Side-chain swaps in a nanobody against a bacterial NUDIX hydrolase

Target, a bacterial NUDIX hydrolase: MHAQPKLTVDAVVFDGEDRLLLIKRKSAPFKGYYALPGGFVEVGETVEQAACRELMEETGVTAKKPQLVGIYSAPGRDPRGHVVSIAFLMELTKATAKAGDDAAAAEFVTDWRSKQLAFDHNKIVSDAVALRRERRK

Starting nanobody (VHH): EVKLVESGGGLVQPGGSLRLSCAASGSTFRIKYGGWYRQTPGKQRDLVADISIDDSTDYGDSVKGRFTISRDNTKNTVYLQMNSLKPEDTAVYYCYGLIDLGPIYWGQGTQVTVSS

The two are predicted to dock like this:
Amino acid sequence: MHAQPKLTVDAVVFDGEDRLLLIKRKSAPFKGYYALPGGFVEVGETVEQAACRELMEETGVTAKKPQLVGIYSAPGRDPRGHVVSIAFLMELTKATAKAGDDAAAAEFVTDWRSKQLAFDHNKIVSDAVALRRERRK
Amino acid sequence: EVKLVESGGGLVQPGGSLRLSCAASGSTFRIKYGGWYRQTPGKQRDLVADISIDDSTDYGDSVKGRFTISRDNTKNTVYLQMNSLKPEDTAVYYCYGLIDLGPIYWGQGTQVTVSS
């Protein structure tokens, strides 16, 4: 029997005011910390589909045009076990942003640069910011 | 280089107690978030306990009521008090934590063996 790493996705979504969409974790590890929306990839979907699905499920937010930020595969990045994440930078759609819903587990955060995020999510956000700047040139 | 260093493991009889410590080295920043996972060979890691920057705590179901996690900010150390130990608690105990805006740091692991 071969032990296998688990596959997850994470979504990086900024709004028009340079705020970052984050969720607050409800359970250990990192209970109460901000994290990127994300979760496990399900059988039968692409990683891009998983990113869109998890974003909607966790935040009520819709986004498009997933751009690969990177693959985060350090074996210790998740204290629960060997978990690989594929992270995407995504474009917020207006309809979701204008719902006015502050879903209980999600918010657009202004001071995200100074927030300690769960797992390696600060690195993911830093890489996404670098990608975002390249695309705007 | 920042490291977490565990201590306090060992051999103990059922019903006994141990106190594990996890201290940061190579950094002047506090452990903002810390926790313990345990590993039995061939099994997935098992959450033991964690403590957040606001001192709120969470425990794995199998240890709740028997184990207590705490933090001493003056010593930059996280402690795990393990009471009423059972043979099922036998494992390598790893501390982990966030010290800065960096990644998770892990300790080397300390063996806890509960045997008659």

The site lay mostly on target loops: A28 to K31 with the nearby strand residue Y33, P75 to G81, and K115 to D120, flanked by helical residues including S114, N122, K123 and S126. Numbering ran sequentially along each chain, not by an antibody scheme. All structures and binding changes were computed predictions, not measurements.

At the start, binder Y33 in CDR1 rested against target F30 and Y33. In CDR3, binder L98 and I104 also met target F30, while binder Y96 joined framework residues Y37, R45 and W106 around target P79.

Trial 1 made the swap G102->F in CDR3, and predicted binding improved. The glycine had only grazed target Q116 and F119, whereas the new ring lay against target N122 and K123, probably covering helix surface that glycine could not reach. This variant became the parent sequence, the base for further swaps.

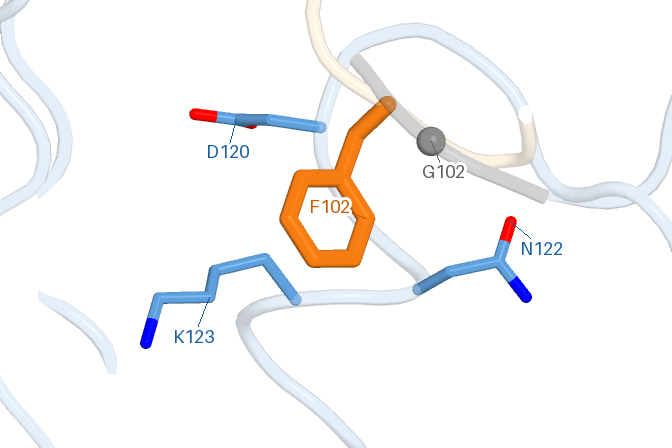
G102->F beside target D120, N122 and K123, with the old residue gray, the new one orange and target residues blue. Here and below, any dashes link polar atoms that lie close in one sampled model; the text follows the consensus of the predictions, so the two can differ.

Trial 2 combined D58->T, Y96->D, D100->N and F102->L, and scored far below the parent sequence. No reliable complex was predicted. Replacing the ring against target P79 with a carboxylate may have been costly, but contacts with target A28, N122 and K123 were also at stake.

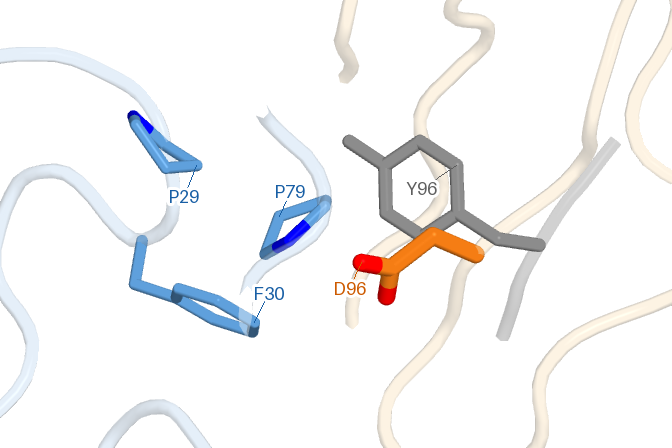
Y96->D with target P29, F30 and P79.

Trial 3, F102->Y, gave a predicted gain and was kept. Tyrosine preserved the packing against target N122 and K123 and added target D120. In this background, a hydroxyl-tipped ring may have suited the polar surroundings.

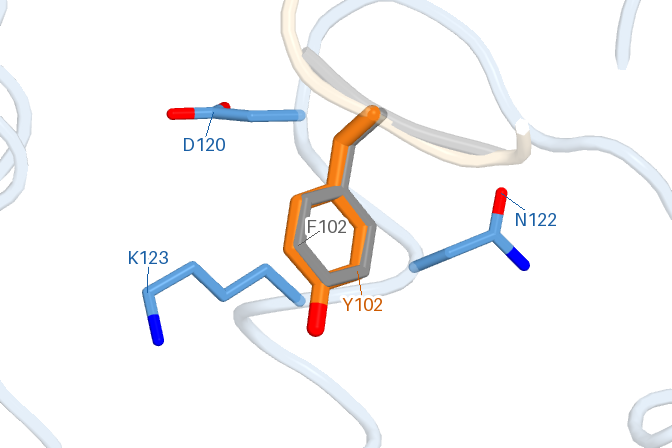
F102->Y with target D120, N122 and K123.

Trial 4 paired D55->G with L101->M. Predicted binding improved, and both entered the parent sequence. In CDR3, leucine had touched target Q116 and N122, with a backbone hydrogen bond to Q116; methionine lay against target S114 and N122. Position 55 in CDR2 made no consistent contact either way. Among other shifts, binder D50 replaced binder Y33 in hydrogen bonding to the target F30 backbone, and binder Y102 left target D120. The interface seemed to have resettled, and neither swap could be credited alone.

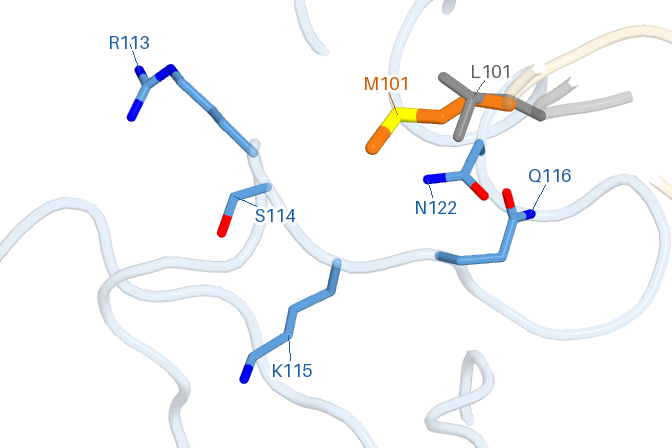
L101->M with target R113, S114, K115, Q116 and N122.

Trial 5 tried F29->L and K32->H in CDR1, leaving predicted binding essentially unchanged. Position 29 had no lasting contact before or after. Histidine retained lysine's contacts with target Y33 and Q116 and added packing and a hydrogen bond to that tyrosine. The extra contacts brought no evident benefit, and neither swap was kept.

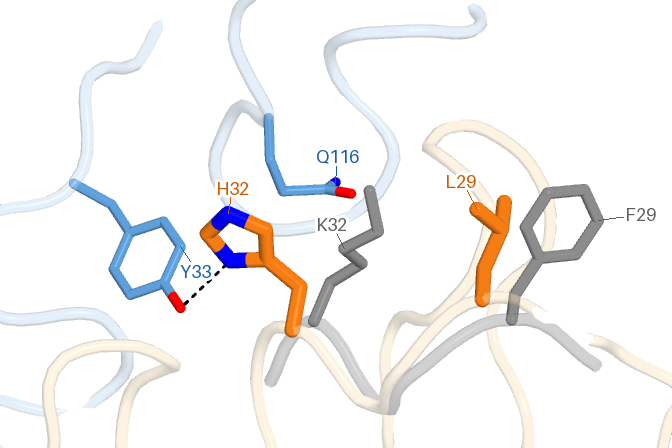
K32->H and F29->L with target Y33 and Q116.

In trial 6, S52->N in CDR2 reduced predicted binding. Asparagine still touched target Y33 and gained a hydrogen bond to the target K31 backbone, but the bond from binder D50 to target F30 disappeared. That exchange was apparently unfavorable, and serine stayed.

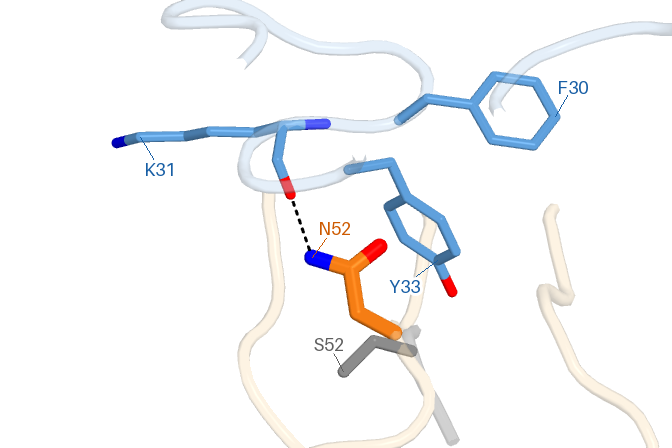
S52->N with target F30, K31 and Y33.

Trial 7 joined Y33->R with D100->G, for a large predicted loss. Binder Y33 had packed against target F30 and Y33, while binder D100 had only brushed target Q116. The variant could not be placed with confidence. The missing ring was the likelier cause, though this pair did not isolate it.

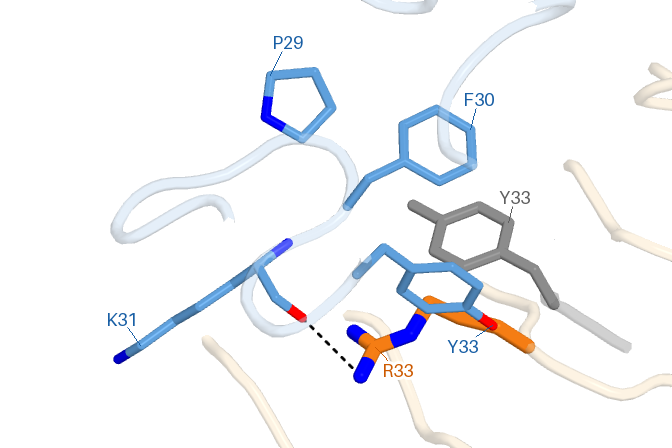
Binder Y33->R with target P29, F30, K31 and Y33.

Trial 8 introduced D50->M, D58->K, M101->H and I104->V, and predicted binding was sharply reduced. No dependable pose emerged. Methionine could not replicate aspartate's hydrogen bonding to the target F30 backbone, the charge beside target A28 was reversed, and the side chains against target S114, N122, R77 and D120 changed shape. Any of these could have contributed.

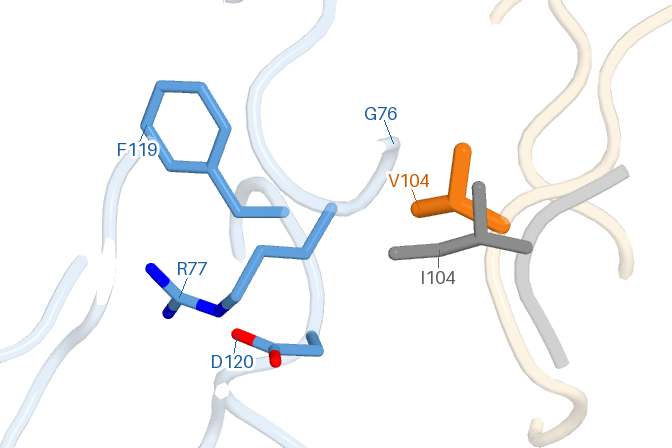
I104->V, with the variant laid onto the earlier design's pose, beside target G76, R77, F119 and D120.

Trial 9 tested Y33->R alone, which scored far below the parent sequence. This swap was thus enough to leave the binding mode uncertain without D100->G. A flexible, charged chain was presumably a poor substitute for a ring against target F30 and Y33.

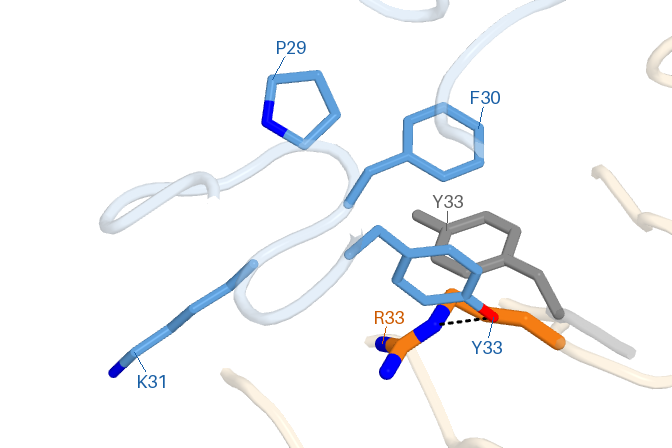
Binder Y33->R near target P29, F30, K31 and Y33.

Trial 10, Y33->S, brought a large predicted loss, with no trustworthy placement. Serine offered a hydroxyl but no ring, suggesting that the target's aromatic pair needed tyrosine's bulk and flat face.

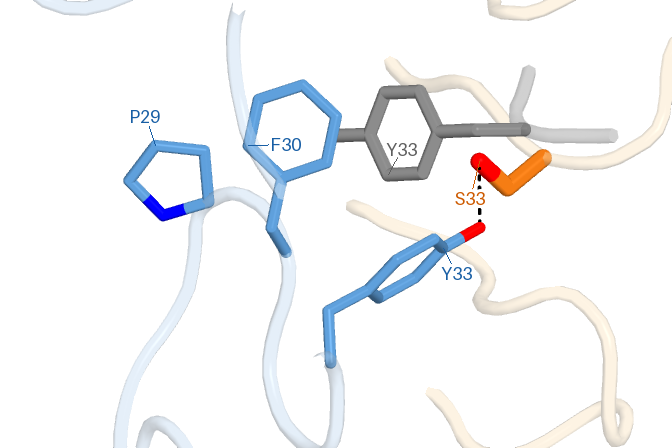
Binder Y33->S with target P29, F30 and Y33.

Trial 11 coupled K32->H with P103->A and scored about level with the parent sequence, which was retained. Histidine again added contacts with target Y33, and position 103 in CDR3 made no steady contact. Binder Y102 lost the packing and hydrogen bond it had by then formed with target S126, so gains and losses may have offset each other.

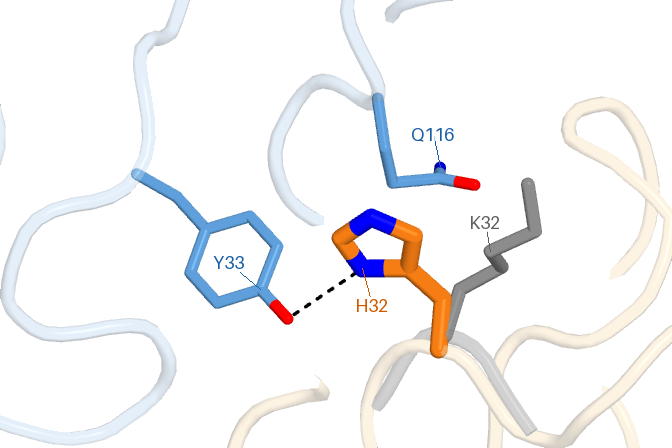
K32->H with target Y33 and Q116.

Trial 12 combined R30->L, K32->H, Y102->F and P103->A. Predicted binding improved, and all four were carried forward. Histidine engaged target Y33 as before, while phenylalanine kept target N122 but gave up K123 and S126. Binder positions 30 and 103 had no regular target partner. Comparison with trial 11 pointed to R30->L, Y102->F or their interplay with the other swaps, but the contacts did not explain the gain.

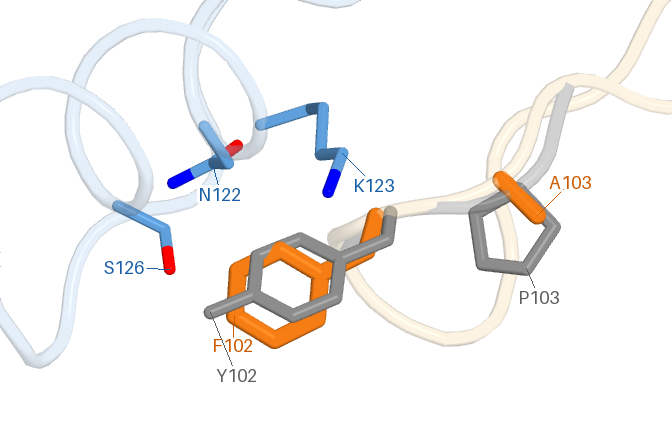
Y102->F and P103->A with target N122, K123 and S126.

Trial 13 made Y96->R and L98->F in CDR3, greatly reducing predicted binding. Binder Y96 had touched target F30 and P79 and hydrogen bonded to the target R77 backbone; binder L98 had met target F30 and Q116. Added charge or crowding around F30 was plausible, but there was no credible pose to check.

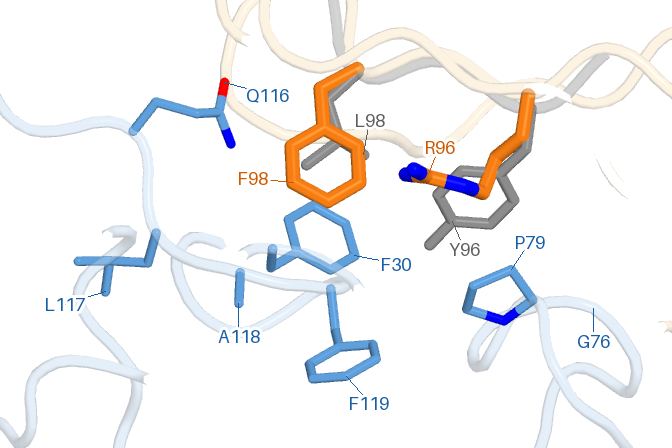
L98->F and Y96->R, with the variant laid onto the earlier design's pose, beside target F30, G76, P79, Q116, L117, A118 and F119.

Trial 14 applied Y33->S to the newer parent sequence and scored far below it. This time a pose was obtained, with serine still touching target F30 and Y33. Some packing appeared elsewhere, but binder R45 and Y96 lost hydrogen bonds to the backbones of target D78 and R77, respectively, and binder I104 left target D120. The tyrosine may therefore have helped seat the wider interface.

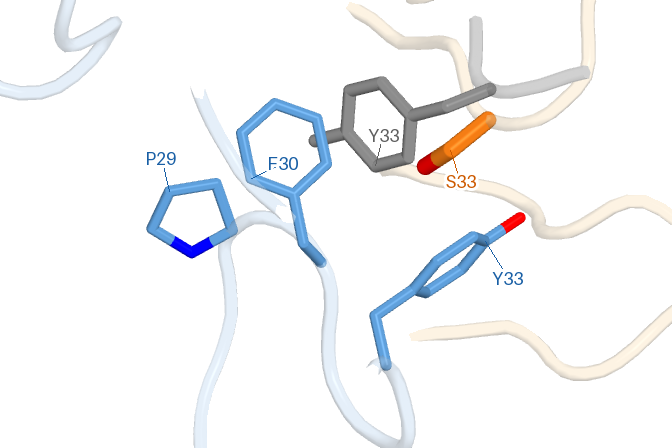
Binder Y33->S near target P29, F30 and Y33.

Trial 15 brought together Y33->E, D50->W, I53->S and Y96->A, and the predicted loss was large. No convincing complex formed in the model. Binder I53 had scarcely reached target Y33, but the other three residues had all engaged target F30, making disruption there a reasonable guess.

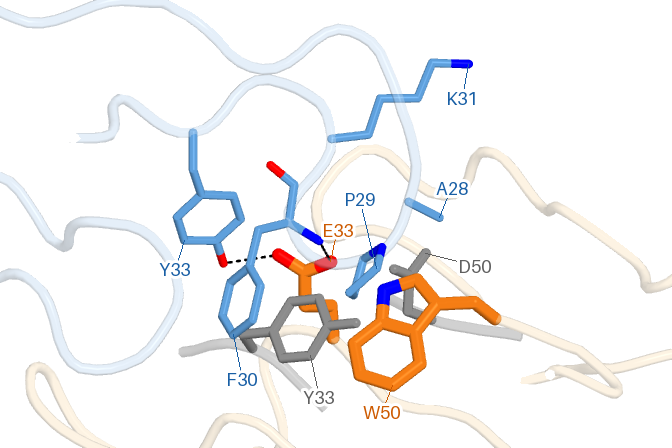
Binder Y33->E and D50->W with target A28, P29, F30, K31 and Y33.

In trial 16, D58->E in CDR2 left predicted binding about the same and was not adopted. Both acids touched target A28 and formed a salt bridge with target K31. The longer glutamate also packed against that lysine, to no apparent advantage.

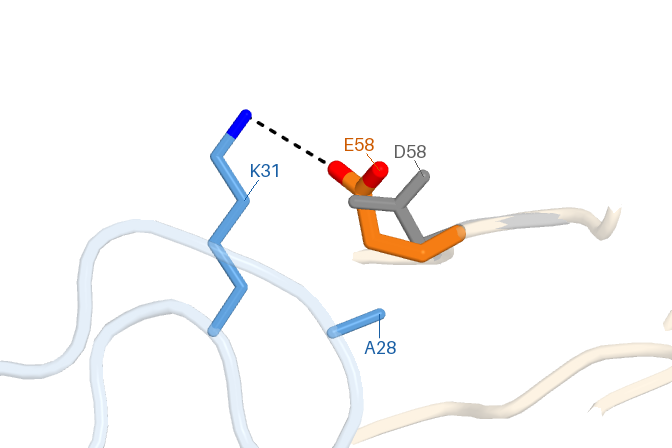
D58->E with target A28 and K31.

Trial 17 made Y33->L, Y96->R, F102->Q and I104->Q, and scored far below the parent sequence. The pose was unresolved. The swaps removed rings from target F30, Y33, P79 and N122 and changed the packing partner of target R77 and D120, so no single cause could be assigned.

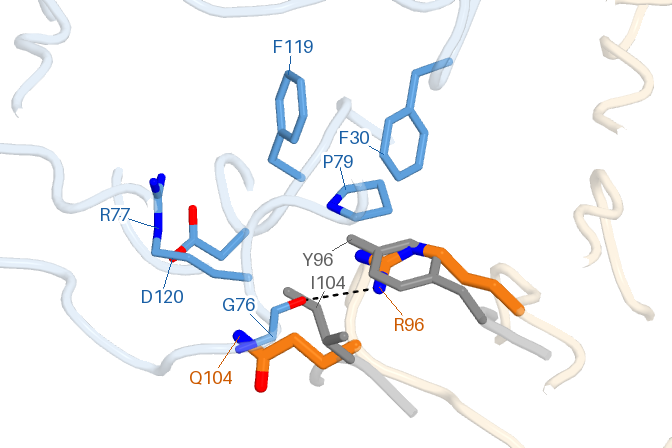
Y96->R and I104->Q with target F30, G76, R77, P79, F119 and D120.

The best design came from trial 12. It carried R30->L, K32->H, D55->G, L101->M, G102->F and P103->A, had a confidently modelled interface, and scored far above the start in predicted binding.

Final sequence: EVKLVESGGGLVQPGGSLRLSCAASGSTFLIHYGGWYRQTPGKQRDLVADISIDGSTDYGDSVKGRFTISRDNTKNTVYLQMNSLKPEDTAVYYCYGLIDMFAIYWGQGTQVTVSS

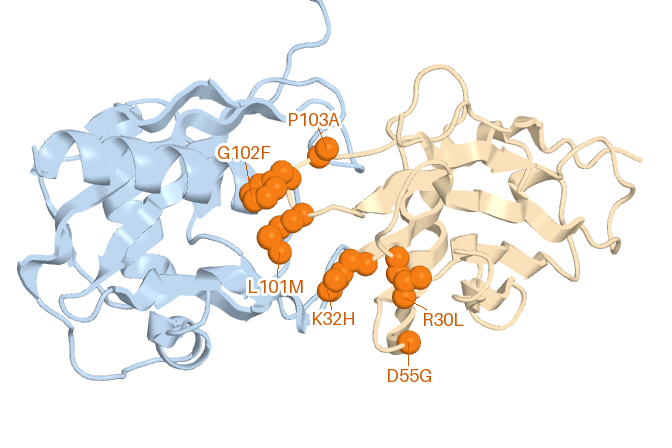
The whole final complex, with the target pale blue, the binder pale orange and side chains that differ from the start as orange spheres.

Overall, the predictions favored aromatic and nonpolar cover over target F30, Y33 and P79. The evidence was firmest for tyrosine at binder position 33. Binder Y96, L98 and I104 also looked worth preserving, though they were changed only in combinations, and framework Y37, R45 and W106 held the loop around target P79 but were never varied. At binder position 102, the predictions favored a ring, phenylalanine or tyrosine, against target N122, with methionine accepted beside it at 101.

Among the binder's polar positions, they favored serine over asparagine at 52, with D50 bonded to the target F30 backbone, and accepted lysine or histidine at 32 and either acid at 58, opposite target K31. They argued against arginine or serine at binder position 33, against combinations that removed the ring at 96, and against assuming that an added hydrogen bond would improve predicted binding.